Researcher: The target is the FOG: HPt domain from Eubacteriales.

Target sequence: MTLEECYRALGGSYSDVLARLVDDKMITKYLNKFTKDTSYRDIFAALENNDYETAFRAAHTLKGICLNLGLENLYKAAYKVTEALRQKTDETTPEMLDELKSSYNSSILAIQQL

Starting minibinder sequence: MTIEEKNKLFLEFAKKIAKEYPGGGVSNVRLLTEESDGSVEINPNVILEYDPRLGLYHVYEIDEETDWIHIETYDTEGNFLDEVDVFPQ

Predicted complex (target, then binder):
């Protein structure tokens, strides 16, 4: 799978990300960093402990990663979760969290096909 | 608002942001088209982009030595909304 095909699966624009990150080597480097990043799992670990400040910080970081890398489907889900946690209270819904899980798993699978 | 009018506001905003960076200025401007959003290179490591989905501006500062990226978000009037650091690892 090419980077362009990968970005179509991510819901993003390969050309926009290329314009920001310069070349395929840089894009691939940051995609690999994303697959090793703990922000996604940290959201759920923090929610399990009712630690909404930590959950917010993790969601906020994941959103920033998605914005930089053009992971558009995951970005939309992470944005909602970030806003639902911004006041350091849990305003997330089961639907928001299911969307986050689904888009995260889809994003990892797409990147692993590179 | 027309693409031309949006591009004028984007360039005006880019000038405001460029004043905040050492050696700043508006160097390379990729104007908005119907197919993609625009971006401008403020200096070698700083990118300003317009996000039409939410009507926001993002400023990316990329540290190529550490791979750290700092992202600031502004509204269309230039008010600061948010910031985040990614990949300082």
């Amino acid at each position: 799978m090419t980077l362009e095909e990968c970005y179509r699966a991510l819901g993003g624009s390969y050309s926009d990300v290329l314009a920001r990150l310069v070349d395929d080597k840089m894009i691939t480097k940051y995609l690999n960093k994303f697959t090793k990043d703990t922000s996604y799992r940290d959201i759920f670990a923090a929610l399990e402990n009712n630690d909404y400040e930590t959950a917010f910080r993790a969601a906020h970081t994941l959103k920033g990663i998605c914005l930089n890398l053009g992971l558009e489907n995951l970005y939309k889900a992470a944005y909602k979760v970030t806003e639902a946690l911004r006041q350091k209270t849990d305003e997330t819904t089961p639907e928001m969290l299911d969307e986050l899980k689904s888009s995260y798993n889809s994003s990892i699978l797409a990147i692993q096909q590179l | 608002m027309t693409i031309e009018e949006k591009n004028k506001l984007f360039l005006e905003f880019a000038k405001k942001i460029a004043k905040e960076y050492p050696g700043g200025g508006v160097s390379n401007v990729r104007l908005l088209t119907e197919e993609s959003d625009g971006s401008v290179e403020i200096n070698p490591n700083v990118i300003l982009e317009y996000d039409p989905r939410l009507g926001l501006y993002h400023v990316y500062e990329i540290d190529e030595e550490t791979d750290w990226i700092h992202i600031e978000t502004y509204d269309t009037e230039g008010n600061f909304l948010d910031e985040v650091d990614v990949f300082p690892q």

Modeller: Every structure and binding outcome discussed here is a computational prediction rather than a measurement.

Researcher: Does the binder mutation R53Y reduce affinity for the target?

Modeller: No, predicted affinity seems steady. In a binder loop, R53 forms a salt bridge with target E72, whereas tyrosine rests against target K76. Binder Y60 loses contact with target N68, and binder D67 and I69 lose interactions with target Y30. The salt bridge appears replaceable, but with no gain, the parent sequence stays.

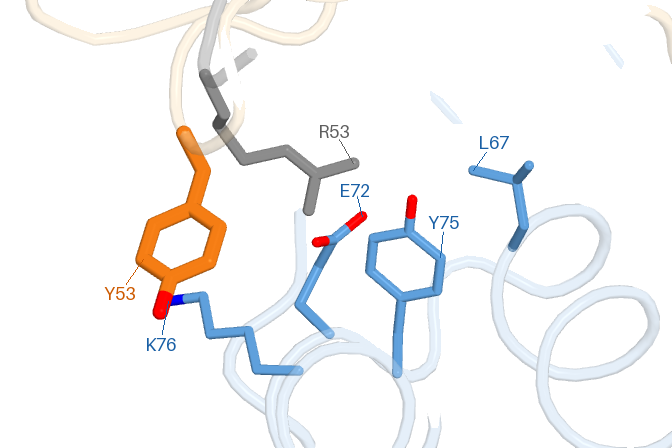
R53Y beside target L67, E72, Y75 and K76, with the old side chain gray, the new one orange and target residues blue. In every panel, a dashed line is a polar contact in that particular model; the discussion ignores those that don't recur across predictions.

Researcher: Would I3L make this binder worse at binding the target or better?

Modeller: Neither, according to the predictions. Position 3 sits in the binder's first helix, where neither of these similar hydrophobic side chains keeps contact with the target. I3 stays.

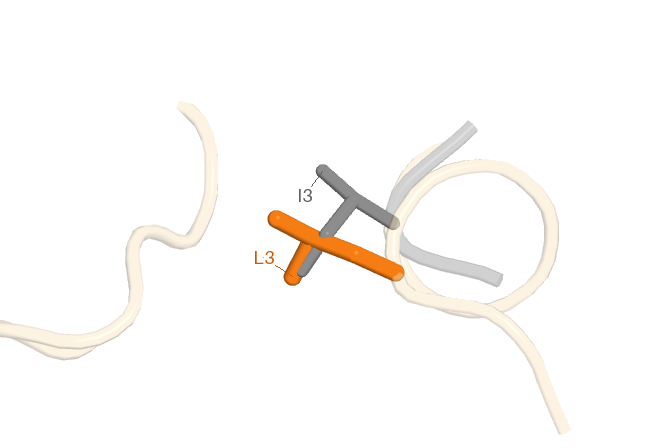
I3L, with no target residue near enough to draw.

Researcher: What is the expected affinity change for the variant with E49K and H58W?

Modeller: A large decrease. E49, on binder strand 2, lies against target R20 and forms a salt bridge with it, while H58, on strand 3, touches target L67. The variant cannot be placed reliably on the target. Lysine might repel the arginine, and tryptophan might be too bulky, but this trial cannot separate the two. Neither is kept.

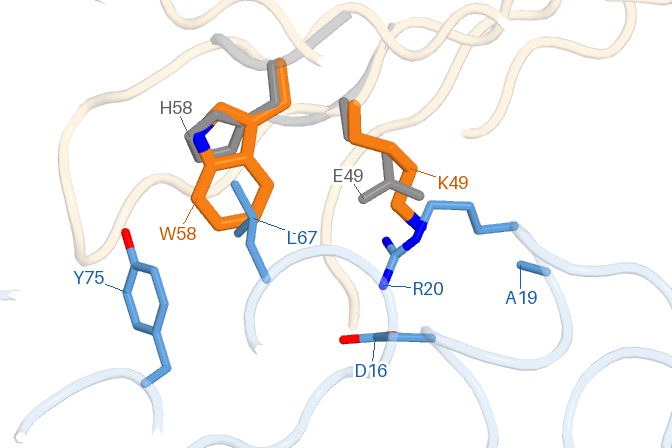
E49K and H58W laid onto the parent's pose, near target D16, A19, R20, L67 and Y75.

Researcher: What does I71S do to the strength of the complex?

Modeller: It is predicted to strengthen it greatly. On binder strand 4, isoleucine packs against target G64, L67 and N68, whereas serine hydrogen-bonds to N68. A small polar side chain probably suits that amide better and may relieve crowding. Other contacts shift too: binder R53 gains a salt bridge with target D16, while binder D82 loses one with target R86. I71S enters the parent sequence.

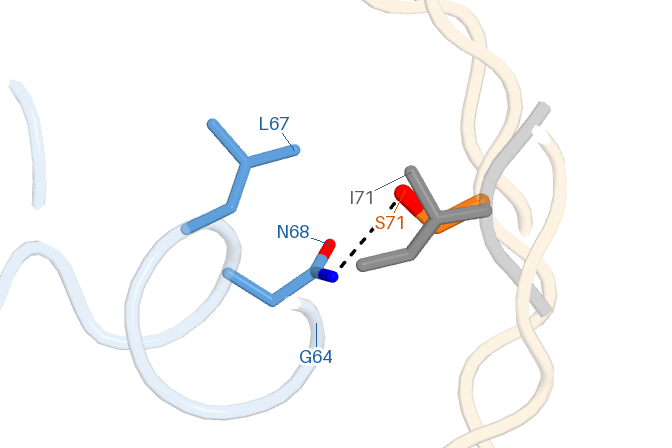
I71S beside target G64, L67 and N68.

Researcher: Does the variant with H58F and D82T bind less well than the parent sequence?

Modeller: Yes, far less well in the predictions. Binder H58 touches target L67 and now hydrogen-bonds to target N68. D82, on binder strand 5, packs and hydrogen-bonds with target H60 and pairs with target K63. The variant's placement is uncertain, but phenylalanine lacks histidine's hydrogen-bonding nitrogens and threonine lacks aspartate's charge, so either could be responsible. Both are dropped.

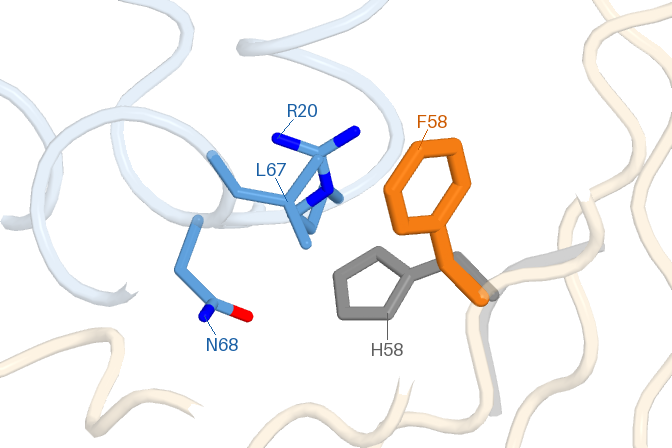
H58F laid onto the parent's pose, near target R20, L67 and N68.

Researcher: Do Y60A and V84Y together reduce affinity?

Modeller: No, predicted affinity increases. On binder strand 3, alanine keeps the contact that Y60 makes with target R20. On strand 5, V84 touches target H60 and G64; tyrosine retains both, reaches target L67 and hydrogen-bonds to target K63. Binder F87 also picks up target F34, though binder D82 loses its K63 salt bridge. The ring's wider coverage may help, but neither mutation is tested alone. Both are carried forward.

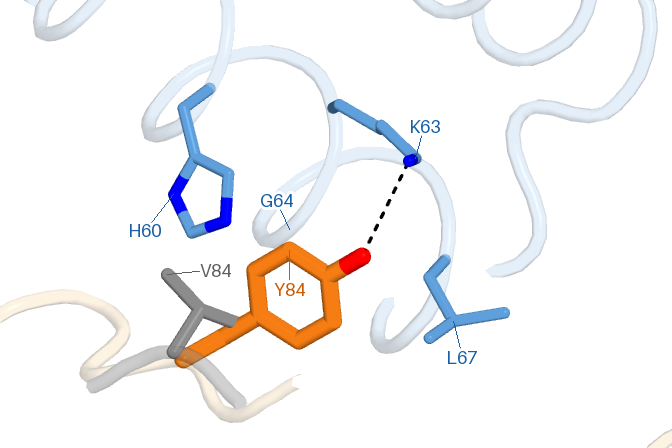
V84Y beside target H60, K63, G64 and L67.

Researcher: Would G38A with D63N make binding worse or better?

Modeller: Neither better nor worse, as modelled. These positions, on binder strands 1 and 3, have no lasting target contact before or after, which probably explains the indifference. The parent sequence is unchanged.

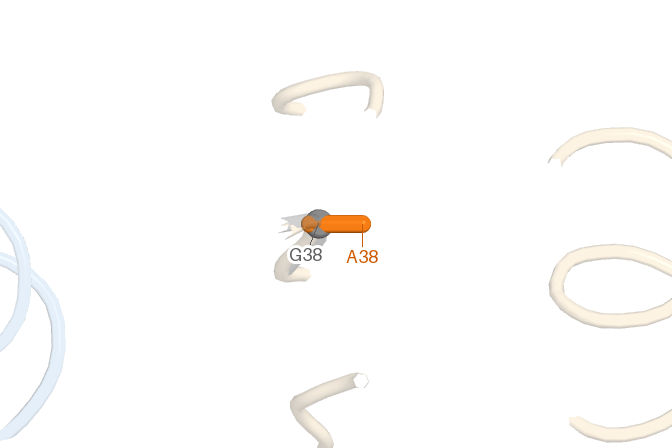
G38A, with no target residue close enough to show.

Researcher: What affinity change is expected for I69Y?

Modeller: A large predicted decrease. I69, on binder strand 4, nestles against target Y30 and N68. With tyrosine, the binder sits differently, and the ring meets target T61, G64 and I65 instead. That suggests the original space cannot take a large aromatic group. I69 stays.

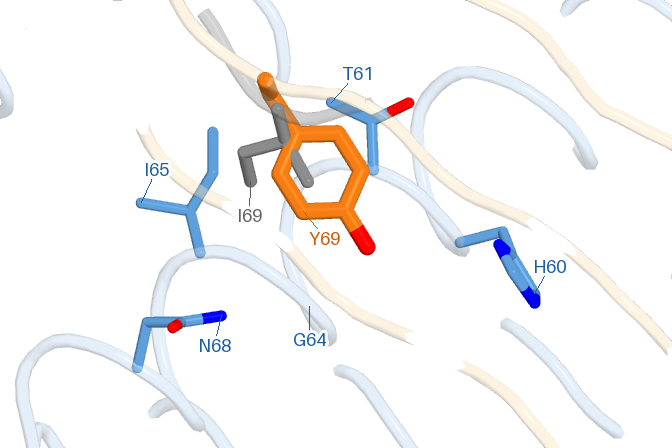
I69Y with the old binder laid onto the new pose, near target H60, T61, G64, I65 and N68.

Researcher: What do E49D and W68F do to the strength of the complex?

Modeller: They weaken the modelled complex considerably. Aspartate at binder position 49 keeps the salt bridge with target R20 but loses glutamate's packing against it. On binder strand 4, either ring at position 68 only grazes target Y30. The acid's length may therefore matter as well as its charge, although W68F could contribute. Neither is retained.

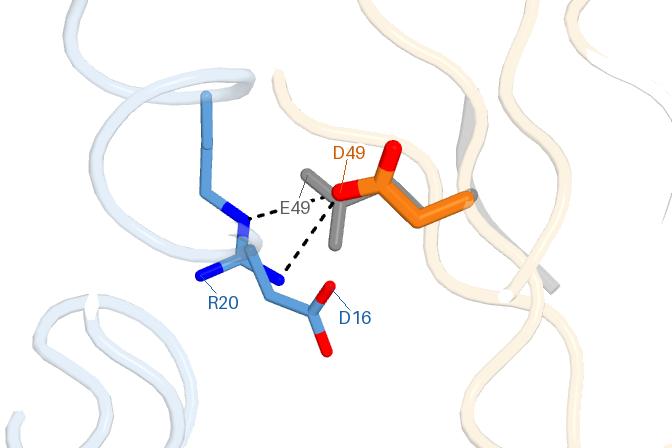
E49D beside target D16 and R20.

Researcher: Does the D37S variant bind less well than the parent sequence?

Modeller: No, it is predicted to bind about as well. Binder loop residue D37 touches target D16, bringing negative charges together. Serine removes that pairing and hydrogen-bonds to D16, including through the backbone, while binder R30 gains a hydrogen bond to target S15. These favorable-looking contacts don't explain the flat result. The binder keeps D37.

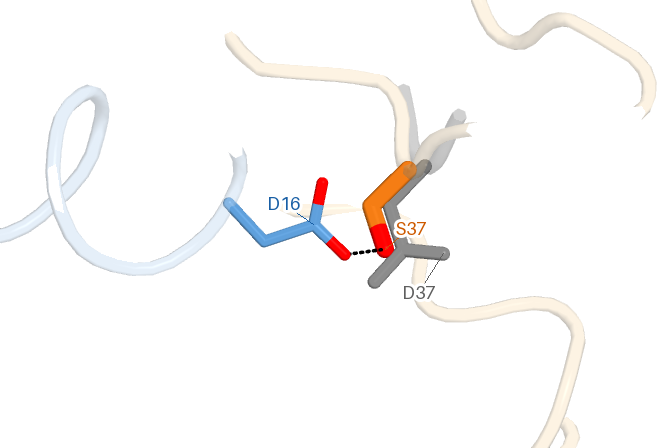
D37S beside target D16.

Researcher: Do S39W and F87L reduce the binder's affinity?

Modeller: Yes, computed affinity falls sharply. On binder strand 1, tryptophan packs against target A19, which serine only brushes. But F87, in a binder loop, lies against target Y30, K33, F34, D37, I65 and L69, and leucine holds none of these steadily. Binder E49 and H58 also lose packing against target R20. Losing the ring from that largely hydrophobic patch is the likelier cause, though the pair leaves this unproven. Both are discarded.

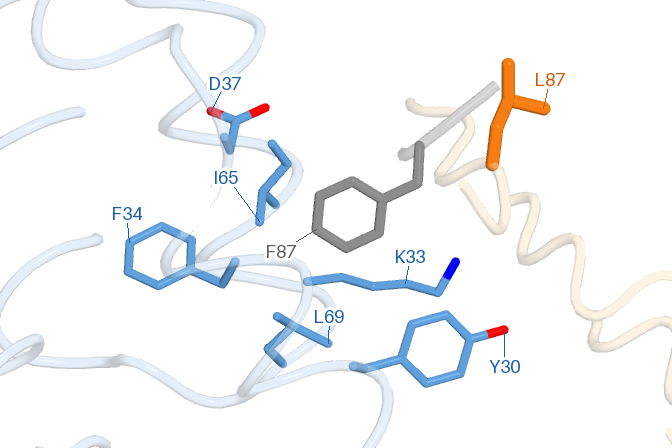
F87L beside target Y30, K33, F34, D37, I65 and L69.

Researcher: Hypothetically, would R53M with S71Y make binding worse or better?

Modeller: Much worse, by prediction. In the parent, binder R53 pairs with target E72 and binder S71 hydrogen-bonds to target N68. No dependable arrangement emerges for the variant. Since position 53 tolerates tyrosine in an earlier trial and position 71 favors serine over isoleucine, crowding at 71 is a reasonable suspicion. The parent sequence stands.

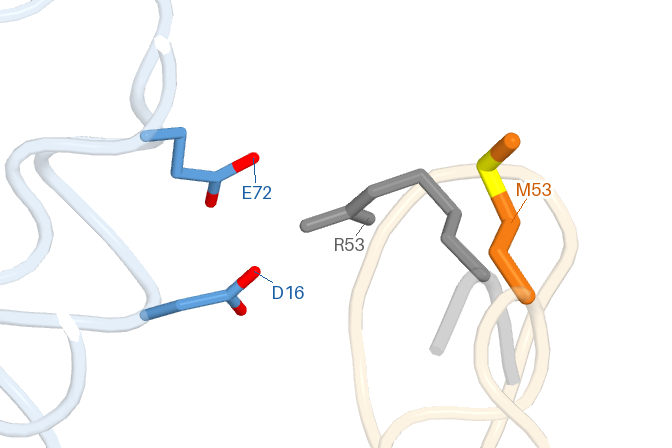
R53M laid onto the parent's pose, near target D16 and E72.

Researcher: What is the expected affinity change with D82E and Y84Q?

Modeller: A steep predicted drop. On binder strand 5, E82 keeps aspartate's contacts with target H60 and adds salt bridges to target K63 and R86. Q84 still touches target H60 and G64 but loses tyrosine's L67 contact and K63 hydrogen bond. Binder E49 and H58 again lose packing against target R20. The added charge pairs may be unable to compensate for lost packing. Neither mutation is kept.

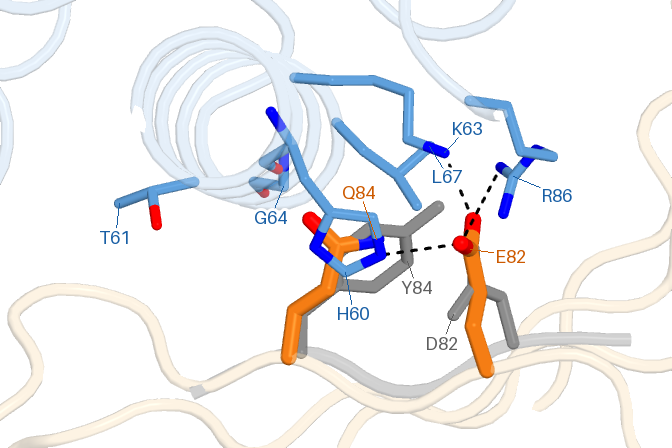
D82E and Y84Q beside target H60, T61, K63, G64, L67 and R86.

Researcher: What does V86T do to the strength of the complex?

Modeller: It weakens it greatly in the predictions. V86, on binder strand 5, packs against target I65 and N68. Threonine still touches I65, but its contact with N68 becomes a hydrogen bond. Because the side chains are nearly the same shape, polarity is the likely problem: that bond may not repay the cost of taking a hydroxyl out of water. V86 stays.

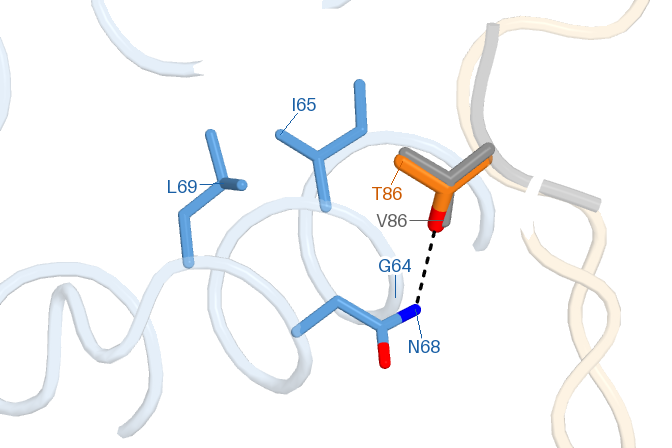
V86T beside target G64, I65, N68 and L69.

Researcher: Does the variant with S36D and D51R bind less well than the parent sequence?

Modeller: No, it is predicted to bind better. On binder strand 2, D51 has no stable target contact, whereas arginine reaches target L67, packing against it and hydrogen-bonding to its backbone, despite nearing the positive target R20. In a binder loop, S36 skims target D16, and aspartate puts a like charge there. Binder R53 regains its D16 salt bridge, while binder F87 loses target F34. Arginine's reach may outweigh the repulsions, though its effect isn't isolated. Both mutations join the parent sequence.

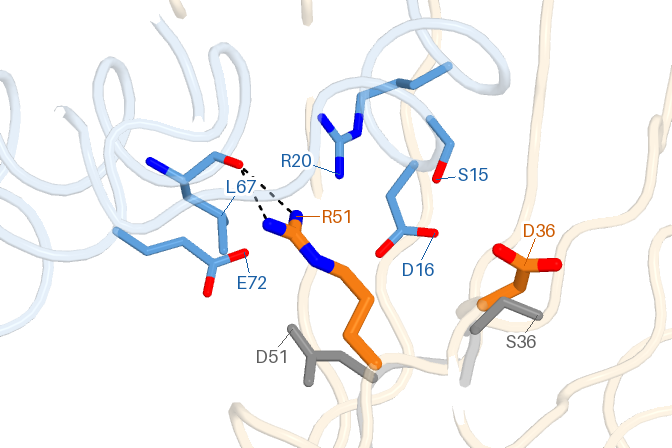
S36D and D51R beside target S15, D16, R20, L67 and E72.

Researcher: Do I62V and D82V reduce affinity?

Modeller: Yes, predicted affinity decreases greatly. I62, on binder strand 3, touches target M26. Binder D82 packs and hydrogen-bonds with target H60 and here pairs with target R86. The variant has no trustworthy placement. Valine might fall short of the methionine at position 62, and cannot supply aspartate's polar interactions at 82. Both are dropped.

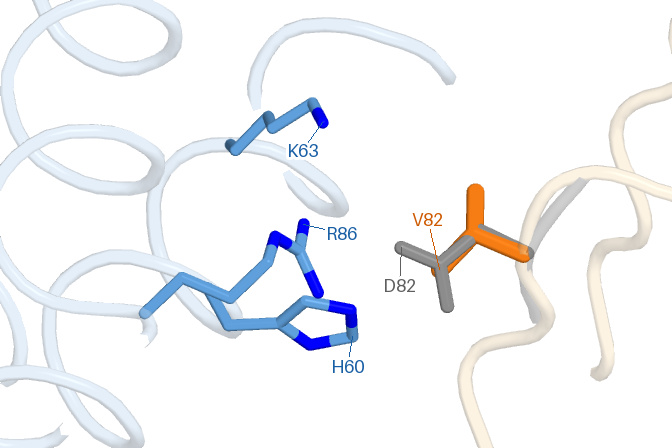
D82V laid onto the parent's pose, near target H60, K63 and R86.

Researcher: Would D36R make binding worse or better?

Modeller: Neither, as computed. Arginine removes the like-charge pairing between this binder loop position and target D16, but makes only glancing contact. Charge here seems to matter little, and D36 stays.

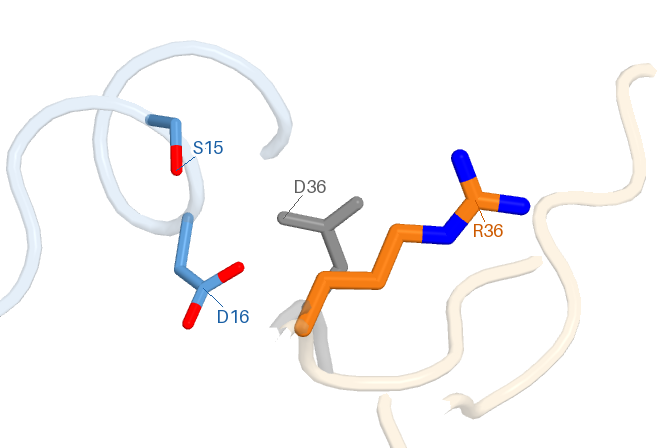
D36R beside target S15 and D16.

Researcher: Which design is best overall?

Modeller: The one carrying S36D, D51R, Y60A, I71S and V84Y. It is predicted to bind far better than the start, with a confidently modelled interface.

Final sequence: MTIEEKNKLFLEFAKKIAKEYPGGGVSNVRLLTEEDDGSVEINPNVILEYRPRLGLYHVAEIDEETDWIHSETYDTEGNFLDEYDVFPQ

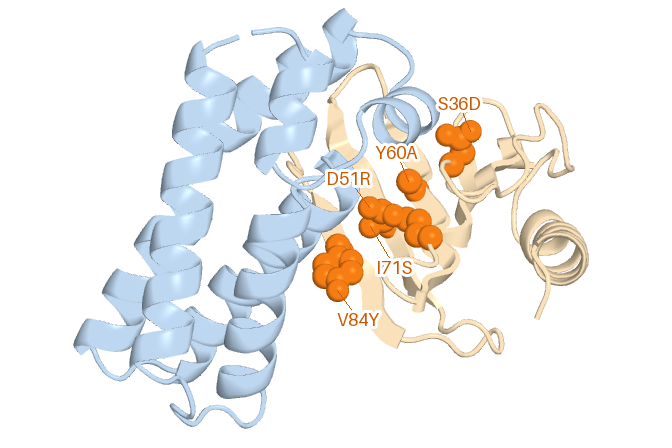
The whole final complex, with the target pale blue, the binder pale orange and side chains that differ from the start as orange spheres.

Researcher: What does this target want from a binder?

Modeller: The predictions favor strands with closely fitted side chains over the target's helical surface from H60 to L69 and around Y30. Single mutations give the clearest guidance: a small polar serine at binder position 71 for target N68, and aliphatic side chains at binder I69 and V86.

Paired mutations suggest, less firmly, aromatic rings at binder Y84 and F87, a long acid at E49 for target R20, and arginine at 51 to reach target L67. They also support hydrogen-bonding groups at binder H58 and D82, facing target N68 and H60 respectively.

The predictions favor avoiding bulky rings at binder position 69 and probably 71, and a hydroxyl at 86. Removing like charges at binder loop positions 36 and 37 brings little, and an extra hydrogen bond or salt bridge seems a poor trade for well-fitted packing at 84 and 86.